User: How does an antibody grip a site made mostly of loops, where exposed backbone and small hydrophobic patches lie between charged side chains? The target is a Mycobacterium fatty-acid-CoA ligase, possibly just one domain.

Target sequence: MLARMDGVADAAVIGVPDQRLGEVGRAFVVARPGTGLDEASVIAYTREHLANFKTPRSVRFVDVLPRNAAGKVSKPQLRELG

Starting antibody Fv: VH: QVQLQQSGAELVKPGASVKLSCKASGYTGTDPKMYWVKQRPGQGLEWIGEIDIKKDKTNFNEKFKSKATLTVDKSSSTAYMQLSSLTSEDSAVYYCTRGRNFAYWGQGTLVTVSA VL: DIQMTQSPASLSVSVGETVTITCRASENILGAVAWYQQKQGKSPQLLVYAASRLNDGVPSRFSGSGSGTQYSLKINSLQSEDFGSYYCQHKSSKSVTFGGGTKLEIK

This is the structural model for those sequences.
């Protein structure tokens, strides 16, 4: 989904606490080096291509997505980043 | 094409200060940070610090906190590093680098501190 | 601050050999490692990011691996243009740390 966006090397969306809504989506993105990705372009991409999917309210650019021994994204470690 | 063009070599006396520049052109990325790296002759790379151009906020390696001052001129897309109270230990090539995972590097500026 | 201990410091090898350079972090860095190549007289250039992802334009004979505190850069079938210095790097919100470097020389 987000991983198909130009300039995205890897991505994950997790729920994070929000005082007003209880929980909102936050995208964590590993950008390909030298690309012009920003939060607005990522959110615009998700609204354009994933209209029926939860759109993240925020984006964090990270150097890596932490993965567990099974190769899956480690959501606890990712929350520590954000 | 992205270019980071650094100022020319400097020959300076101990105790003086020097101000190095790094002009970015063609950079369309949104990572707001410019990083500075030191390399003494025959030695490795050492991070000096960084400046967030949009927030005008700096972060330094503790080793360089009293040695280096980082500033920007947004209108010219130019970052500056001032090195103060120079000693022979400051003789090095200084690089600027920008982009996520340090995708773009300047050509380096040689500073030679000589009596 | 996190420390990056890189080995070996230098290596004398011939064209066509396979080389492995290692980097040990003082604590788990979750794969947040980049590798840079610096040819003599030139600026460093990014080879690998996120431990194992190859930067665009980097030959496939380069590969990165590792997890936790231990990471490696491997160069298969070394070419004459591969001689130079190599550095691992970790970046956090507070600091950037390079390994001490590995100088790769012609045997």
């Amino acid at each position: 989904m987000l991983a198909r966006m130009d300039g995205v090397a890897d991505a994950a969306v997790i729920g994070v606490p929000d005082q007003r809504l209880g929980e909102v989506g936050r995208a964590f993105v590993v950008a390909r080096p030298g690309t012009g990705l920003d939060e607005a372009s990522v959110i615009a991409y998700t609204r354009e291509h994933l209209a029926n999917f939860k759109t993240p309210r925020s984006v964090r650019f990270v150097d890596v997505l932490p993965r567990n021994a099974a190769g899956k994204v480690s959501k606890p470690q990712l929350r520590e980043l954000g | 094409q992205v270019q980071l063009q650094q100022s020319g070599a400097e020959l300076v006396k101990p105790g003086a200060s020097v101000k190095l520049s790094c002009k970015a052109s063609g950079y369309t990325g949104t990572d707001p940070k410019m990083y500075w790296v030191k390399q003494r002759p025959g030695q490795g790379l050492e991070w000096i610090g960084e400046i967030d151009i949009k927030k005008d906020k700096t972060n330094f390696n503790e080793k360089f906190k009293s040695k280096a001052t980082l500033t920007v001129d947004k209108s010219s897309s130019t970052a500056y590093m001032q090195l103060s109270s120079l000693t022979s230990e400051d003789s090095a090539v200084y690089y600027c680098t920008r982009g996520r995972n340090f995708a773009y590097w300047g050509q380096g500026t040689l500073v030679t501190v000589s009596a | 601050d996190i420390q990056m201990t890189q080995s070996p410091a230098s290596l004398s090898v011939s064209v066509g050999e396979t080389v492995t350079i290692t980097c040990r972090a003082s604590e788990n860095i979750l794969g947040a490692v980049a590798w840079y190549q610096q040819k003599q007289g030139k600026s460093p250039q990014l080879l690998v990011y996120a431990a194992s992802r190859l930067n665009d334009g980097v030959p496939s004979r380069f590969s990165g691996s590792g997890s936790g505190t231990q990471y490696s850069l491997k160069i298969n079938s070394l070419q004459s243009e591969d001689f130079g210095s190599y550095y691992c790097q970790h970046k956090s919100s507070k600091s950037v740390t390079f390994g001490g470097g590995t100088k790769l020389e012609i045997k």

Advisor: It has to match each kind of surface locally. Every verdict on binding here rests on computed assessments of predicted structures, with nothing measured. H: and L: mark the antibody's heavy and light chains, numbered sequentially, and unprefixed residues are the target's.

At the start, L:Tyr49 lies against Ala9, Val30 and Pro33. L:Arg53, L:Asp56 and L:Lys91 form salt bridges with Asp10, Arg32 and Asp63, respectively, while the heavy chain hydrogen-bonds to the backbone of Gly34 and Leu37.

User: What happens to binding on swapping L:tyrosine 49 to arginine and L:asparagine 55 to lysine?

Advisor: It likely drops sharply, so neither swap stays. Both original residues, in the framework and CDR-L2 respectively, touch Pro33, and the variant cannot be placed reliably on the target. Two positive charges probably suit this nonpolar patch poorly, though this round cannot separate their effects.

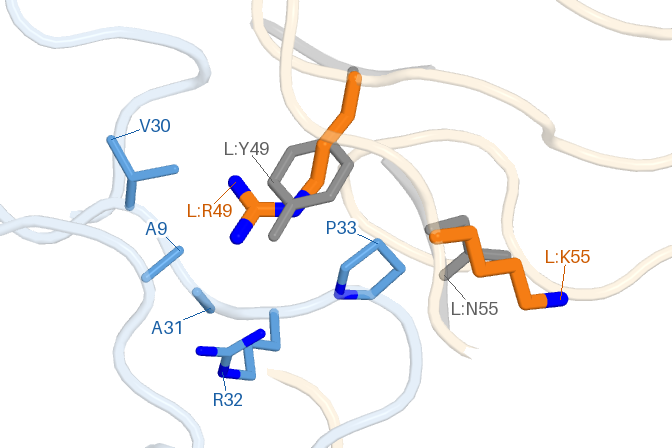
L:tyrosine 49 to arginine and L:asparagine 55 to lysine are overlaid on the earlier pose, with old side chains gray, new ones orange, and target residues including Ala9, Val30 and Pro33 blue. Throughout, dashed lines are the polar contacts of just the one model drawn; the description keeps to bonds found in a majority of the models.

User: Does swapping H:asparagine 101 to isoleucine make it bind less well?

Advisor: No, it is predicted to bind about as well. In CDR-H3, asparagine grazes Ala31, Pro33 and Asp63, and isoleucine only Asp63. H:Arg100 gains contact with Asp63 to no evident benefit, so the starting design stays.

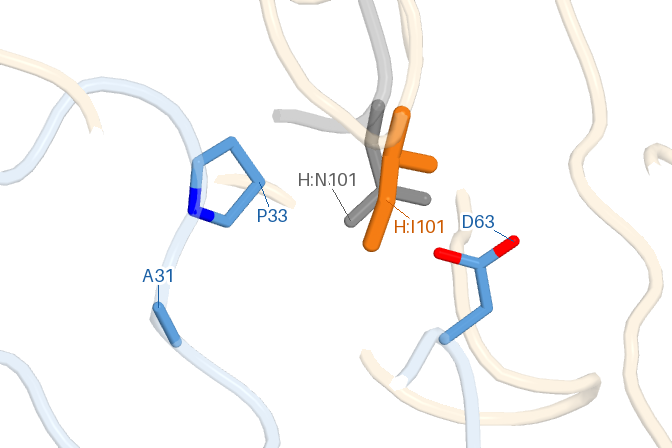
H:asparagine 101 to isoleucine is shown near Ala31, Pro33 and Asp63.

User: Is it correct that L:alanine 32 to arginine outperforms the starting design?

Advisor: No, it is predicted to underperform. This CDR-L1 alanine skims Asp63 and Val64. Arginine only brushes Val64 and Leu81, forming no salt bridge with Asp63, and L:Leu30 loses contact with Gln77. The long side chain may disturb how the loop sits.

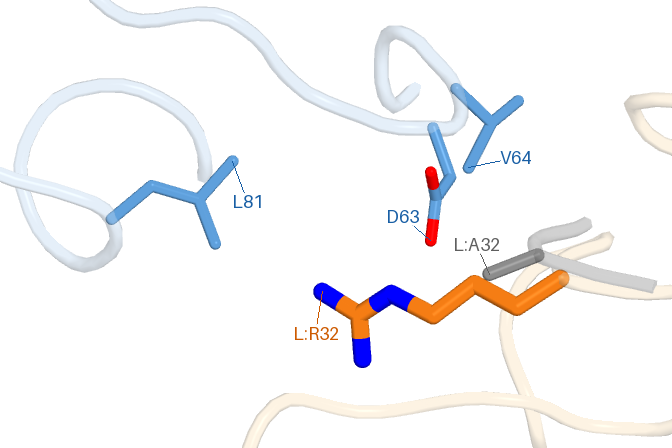
L:alanine 32 to arginine appears with Asp63, Val64 and Leu81.

User: Evaluate H:threonine 28 to serine: better binder, worse, or equivalent?

Advisor: Equivalent, by prediction, and not kept. This CDR-H1 threonine grazes Gly36, and serine grazes Thr35 and Gly36. The lost methyl group seems to matter little at the rim.

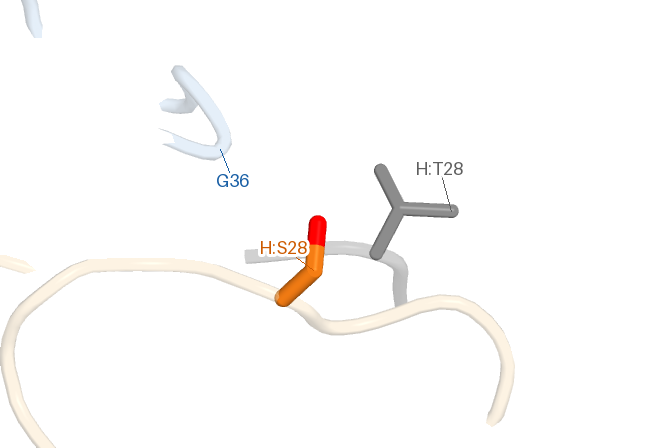
H:threonine 28 to serine is shown beside Gly36.

User: Would L:alanine 32 to asparagine be worth keeping?

Advisor: Not especially, as predicted binding barely changes. Asparagine rests against Val64, which alanine only skims, but a polar amide probably gains little from a hydrocarbon neighbour.

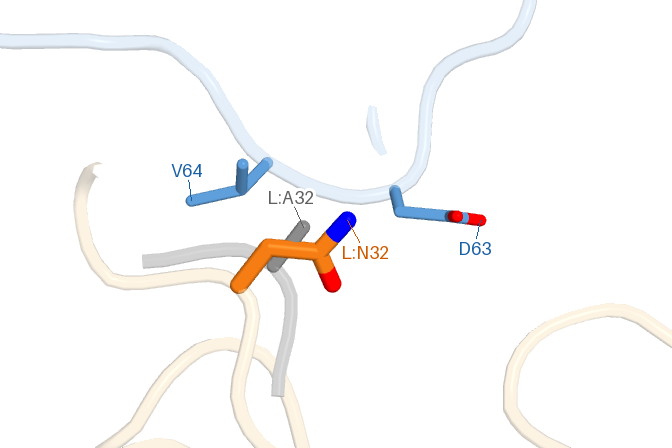
L:alanine 32 to asparagine appears with Asp63 and Val64.

User: With L:leucine 30 to tryptophan, would the antibody hold on more firmly?

Advisor: Yes, more firmly in the prediction, making this the best design so far. The CDR-L1 leucine touches Pro66 and Gln77. Tryptophan keeps both, reaches Arg67 and hydrogen-bonds to Gln77. Its broad ring and NH donor plausibly suit this partly polar surface, outweighing a loosened contact between H:Ala103 and Pro33.

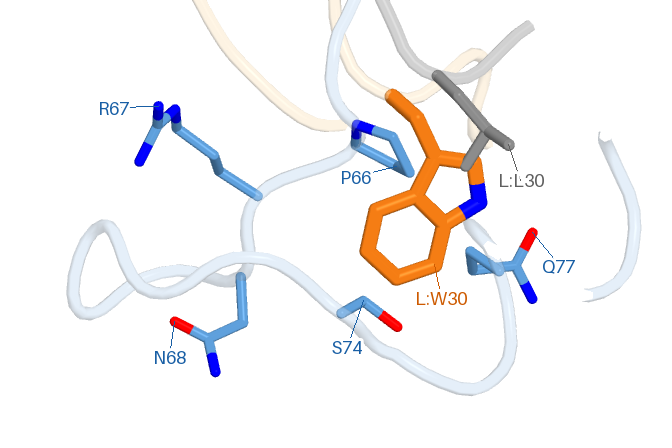
L:leucine 30 to tryptophan is shown with Pro66, Arg67 and Gln77.

User: What does H:glycine 29 to glutamate do to binding?

Advisor: It likely stays put, so the swap is set aside. Glycine, in CDR-H1, hardly reaches Thr35, whereas glutamate lies against Gly34 and Thr35 and hydrogen-bonds to their backbone. H:Thr30 trades Phe61 for Asp38 and a bond to the Leu37 backbone. However, H:Arg100 loses the Phe61 backbone bond and Asp63 salt bridge it has in the best design so far. Gains and losses may cancel.

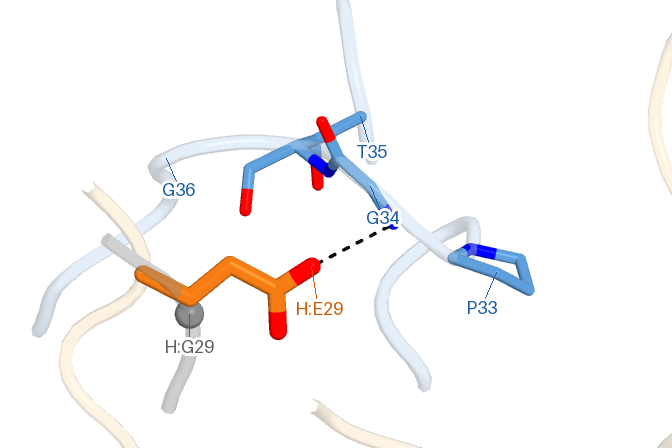
H:glycine 29 to glutamate appears beside Gly34 and Thr35.

User: Does a variant with H:arginine 100 to tryptophan and L:alanine 50 to phenylalanine bind less well?

Advisor: Yes, far less well by prediction, and both swaps are dropped. The CDR-H3 arginine engages Phe61 and Asp63, and the CDR-L2 alanine sits against Val64. No dependable arrangement emerges for the variant. The large rings may crowd the interface, but either swap could be responsible.

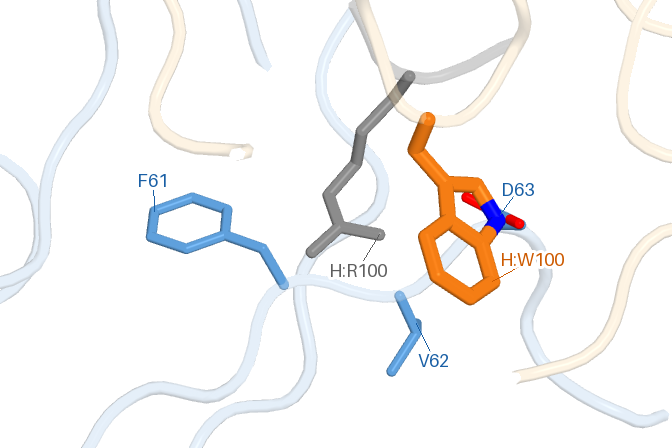
H:arginine 100 to tryptophan is overlaid on the earlier pose near Phe61, Val62 and Asp63.

User: Is it fair to say L:aspartate 56 to glutamate outperforms the best design so far?

Advisor: No, predicted performance is on par, and aspartate stays. It pairs with Arg32 from CDR-L2, while the longer glutamate finds no lasting partner. That salt bridge appears dispensable.

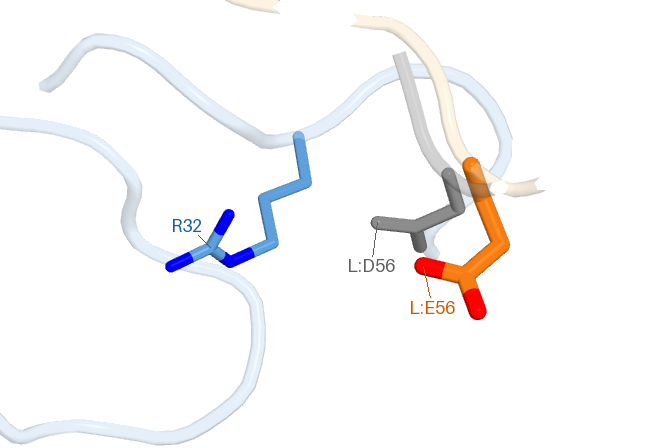
L:aspartate 56 to glutamate is shown with Arg32.

User: Evaluate H:glycine 29 to glutamate with H:alanine 103 to lysine: better, worse, or equivalent?

Advisor: A better predicted binder, so both swaps carry forward. H:Glu29 again meets Gly34 and Thr35, bonding to the Gly34 backbone. In CDR-H3, lysine lies along Pro33 and Gly34, which alanine only grazes. H:Thr30 and H:Arg100 shift as they do with glutamate alone, and L:Ala32 settles against Val64.

Since glutamate alone makes little difference, lysine probably supplies the gain, by itself or in partnership. Its long hydrocarbon stem can cover surface beyond alanine's reach.

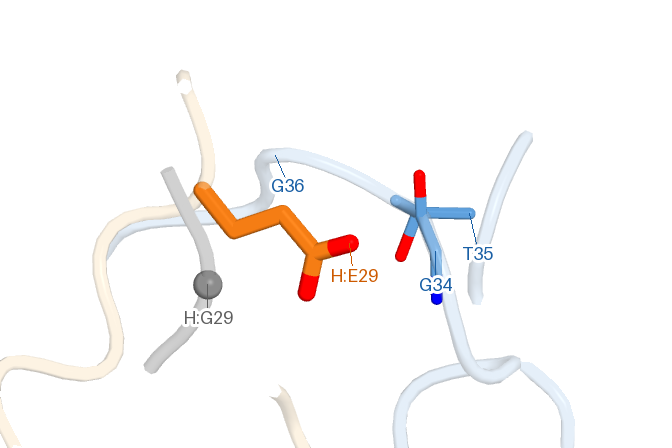
H:glycine 29 to glutamate appears with Gly34, Thr35 and Gly36.

User: Would H:asparagine 101 to glycine be worth adopting?

Advisor: Yes, predicted binding improves, and it joins the best design so far. Asparagine skims Pro33 and Asp63, while glycine makes no consistent contact. Elsewhere, L:Trp30 gains Ser74 and L:Ala32 eases off Val64. The local contacts do not explain the gain, though glycine may let CDR-H3 bend more comfortably.

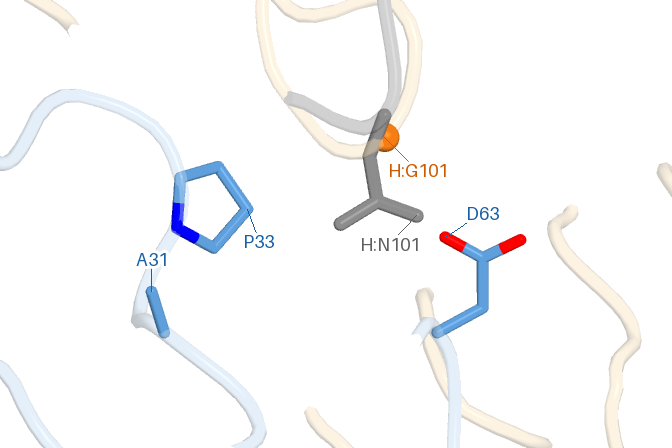
H:asparagine 101 to glycine is shown near Ala31, Pro33 and Asp63.

User: Would L:tyrosine 49 to histidine give a firmer hold?

Advisor: No, the modelled hold is weaker, so tyrosine stays. Histidine retains Pro33 but loses Ala9 and Val30, although H:Tyr104 gains contact with Gly34. The smaller, more polar ring seems unable to span the patch.

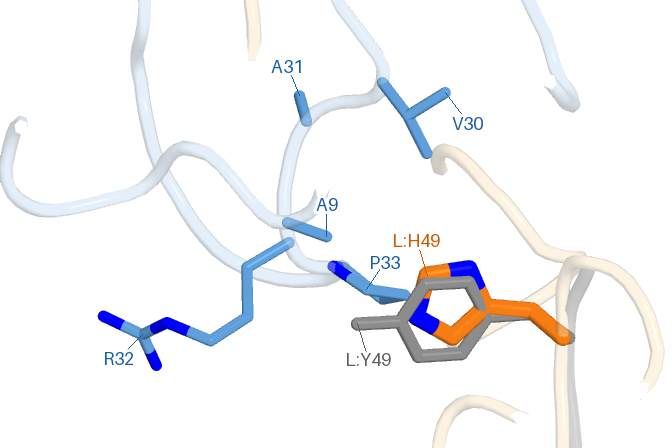
L:tyrosine 49 to histidine appears with Ala9, Val30 and Pro33.

User: What happens with L:glycine 31 to alanine plus L:alanine 50 to glycine?

Advisor: Binding likely goes down, and neither is kept. In CDR-L1, L:Ala31 only brushes Val64, as glycine does. L:Gly50 gives up alanine's snug contact with Val64, merely skimming it and Asp63. The missing methyl group is a plausible cause, but this round does not isolate it.

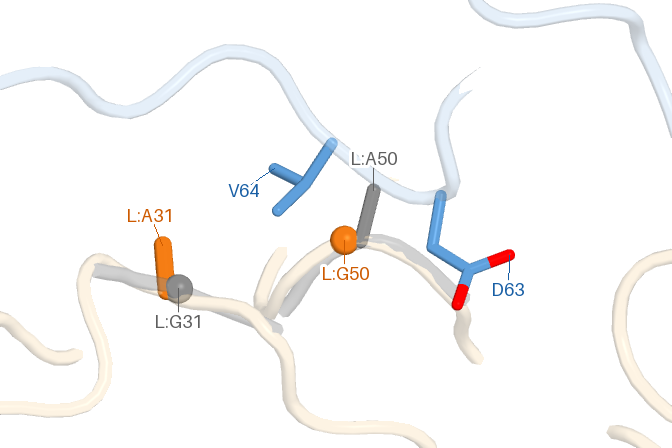
L:glycine 31 to alanine and L:alanine 50 to glycine are shown beside Asp63 and Val64.

User: On the best design so far, does L:alanine 32 to asparagine weaken binding?

Advisor: No, expected binding is about the same, and alanine stays. Where alanine grazes Val64, asparagine contacts both Val64 and Asp63 and hydrogen-bonds to the latter. That bond may only repay the cost of stripping water from the polar groups.

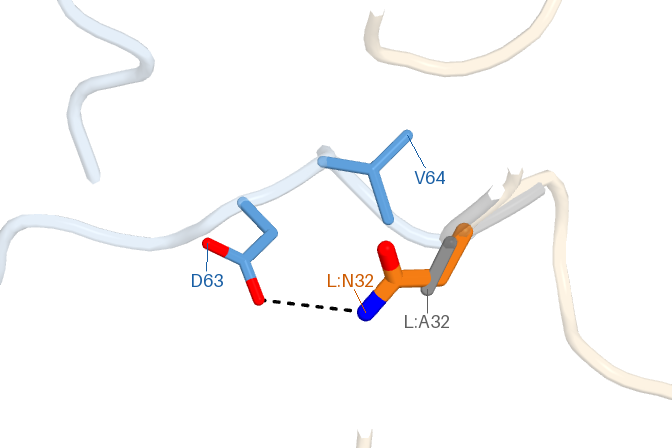
L:alanine 32 to asparagine is drawn with Asp63 and Val64.

User: Is it correct that L:tyrosine 49 to glycine outperforms the best design so far?

Advisor: No, it is predicted to underperform badly. Glycine removes the ring covering Ala9, Val30 and Pro33, and no trustworthy complex emerges. As a lone swap, it suggests that this framework tyrosine anchors the interface.

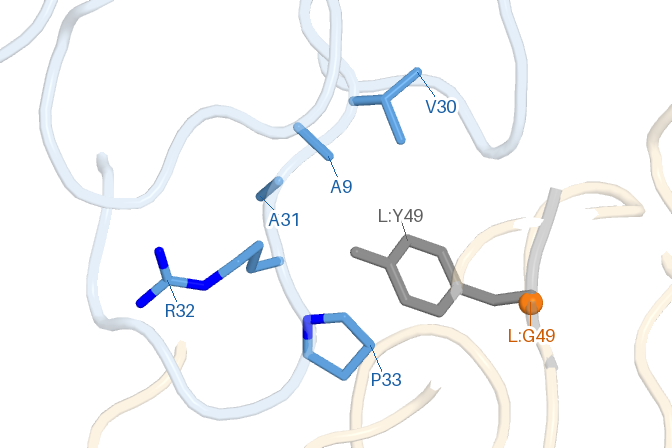
L:tyrosine 49 to glycine is overlaid on the earlier pose near Ala9, Val30 and Pro33.

User: Is H:arginine 100 to glutamate better, worse, or equivalent?

Advisor: A worse predicted binder, so arginine stays. Arginine rests on Phe61, whereas glutamate only brushes Ala31 and Pro33. H:Glu29 lets go of Gly34, and H:Thr30 exchanges its Leu37 backbone bond for simple contact. H:Tyr104 and L:Ala32 gain contact with Gly34 and Val64, respectively, apparently without compensating. A shorter, negative side chain may fit poorly near Phe61 and Asp63.

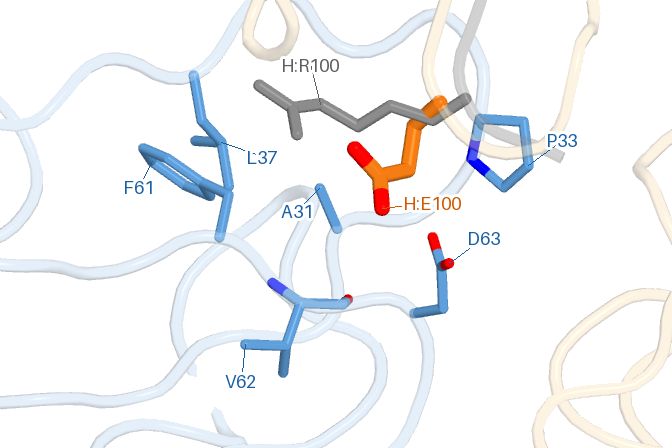
H:arginine 100 to glutamate appears with Ala31, Pro33, Phe61 and Asp63.

User: Which design comes out best overall?

Advisor: The one combining L:leucine 30 to tryptophan, H:glycine 29 to glutamate, H:alanine 103 to lysine and H:asparagine 101 to glycine. It is predicted to bind far better than the start, with a confidently modelled interface.

Final sequences: VH: QVQLQQSGAELVKPGASVKLSCKASGYTETDPKMYWVKQRPGQGLEWIGEIDIKKDKTNFNEKFKSKATLTVDKSSSTAYMQLSSLTSEDSAVYYCTRGRGFKYWGQGTLVTVSA VL: DIQMTQSPASLSVSVGETVTITCRASENIWGAVAWYQQKQGKSPQLLVYAASRLNDGVPSRFSGSGSGTQYSLKINSLQSEDFGSYYCQHKSSKSVTFGGGTKLEIK

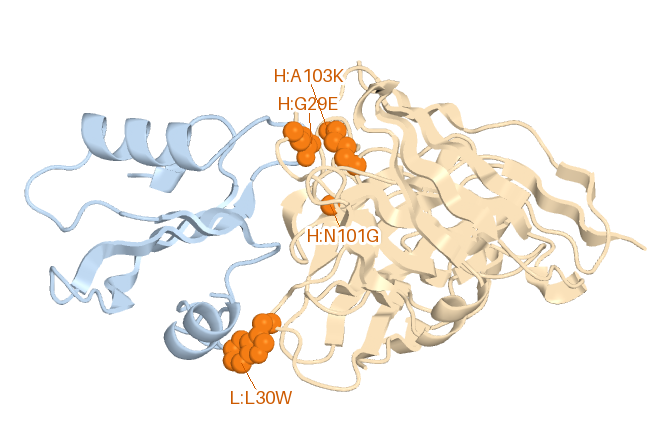
The final complex shows the target in pale blue, the antibody in pale orange and the changed side chains as orange spheres.

User: What does this target want from a binder?

Advisor: The predictions favor two large aromatics: L:Tyr49 across Ala9, Val30 and Pro33, and L:Trp30 over Pro66, Arg67, Ser74 and Gln77. Along the loop from Pro33 to Asp38, they favor the long H:Lys103 together with backbone hydrogen bonds from H:Glu29 and H:Thr30. They also favor H:Arg100 against Phe61, glycine at H:101, and probably the small L:Ala50 against Val64. The salt bridges from L:Arg53 and L:Lys91 persist, but their worth is untested.

The predictions disfavor shrinking L:Tyr49, reversing the charge of H:Arg100 and placing arginine at L:32. They also go against paired positive charges at L:49 and L:55, and paired bulky rings at H:100 and L:50.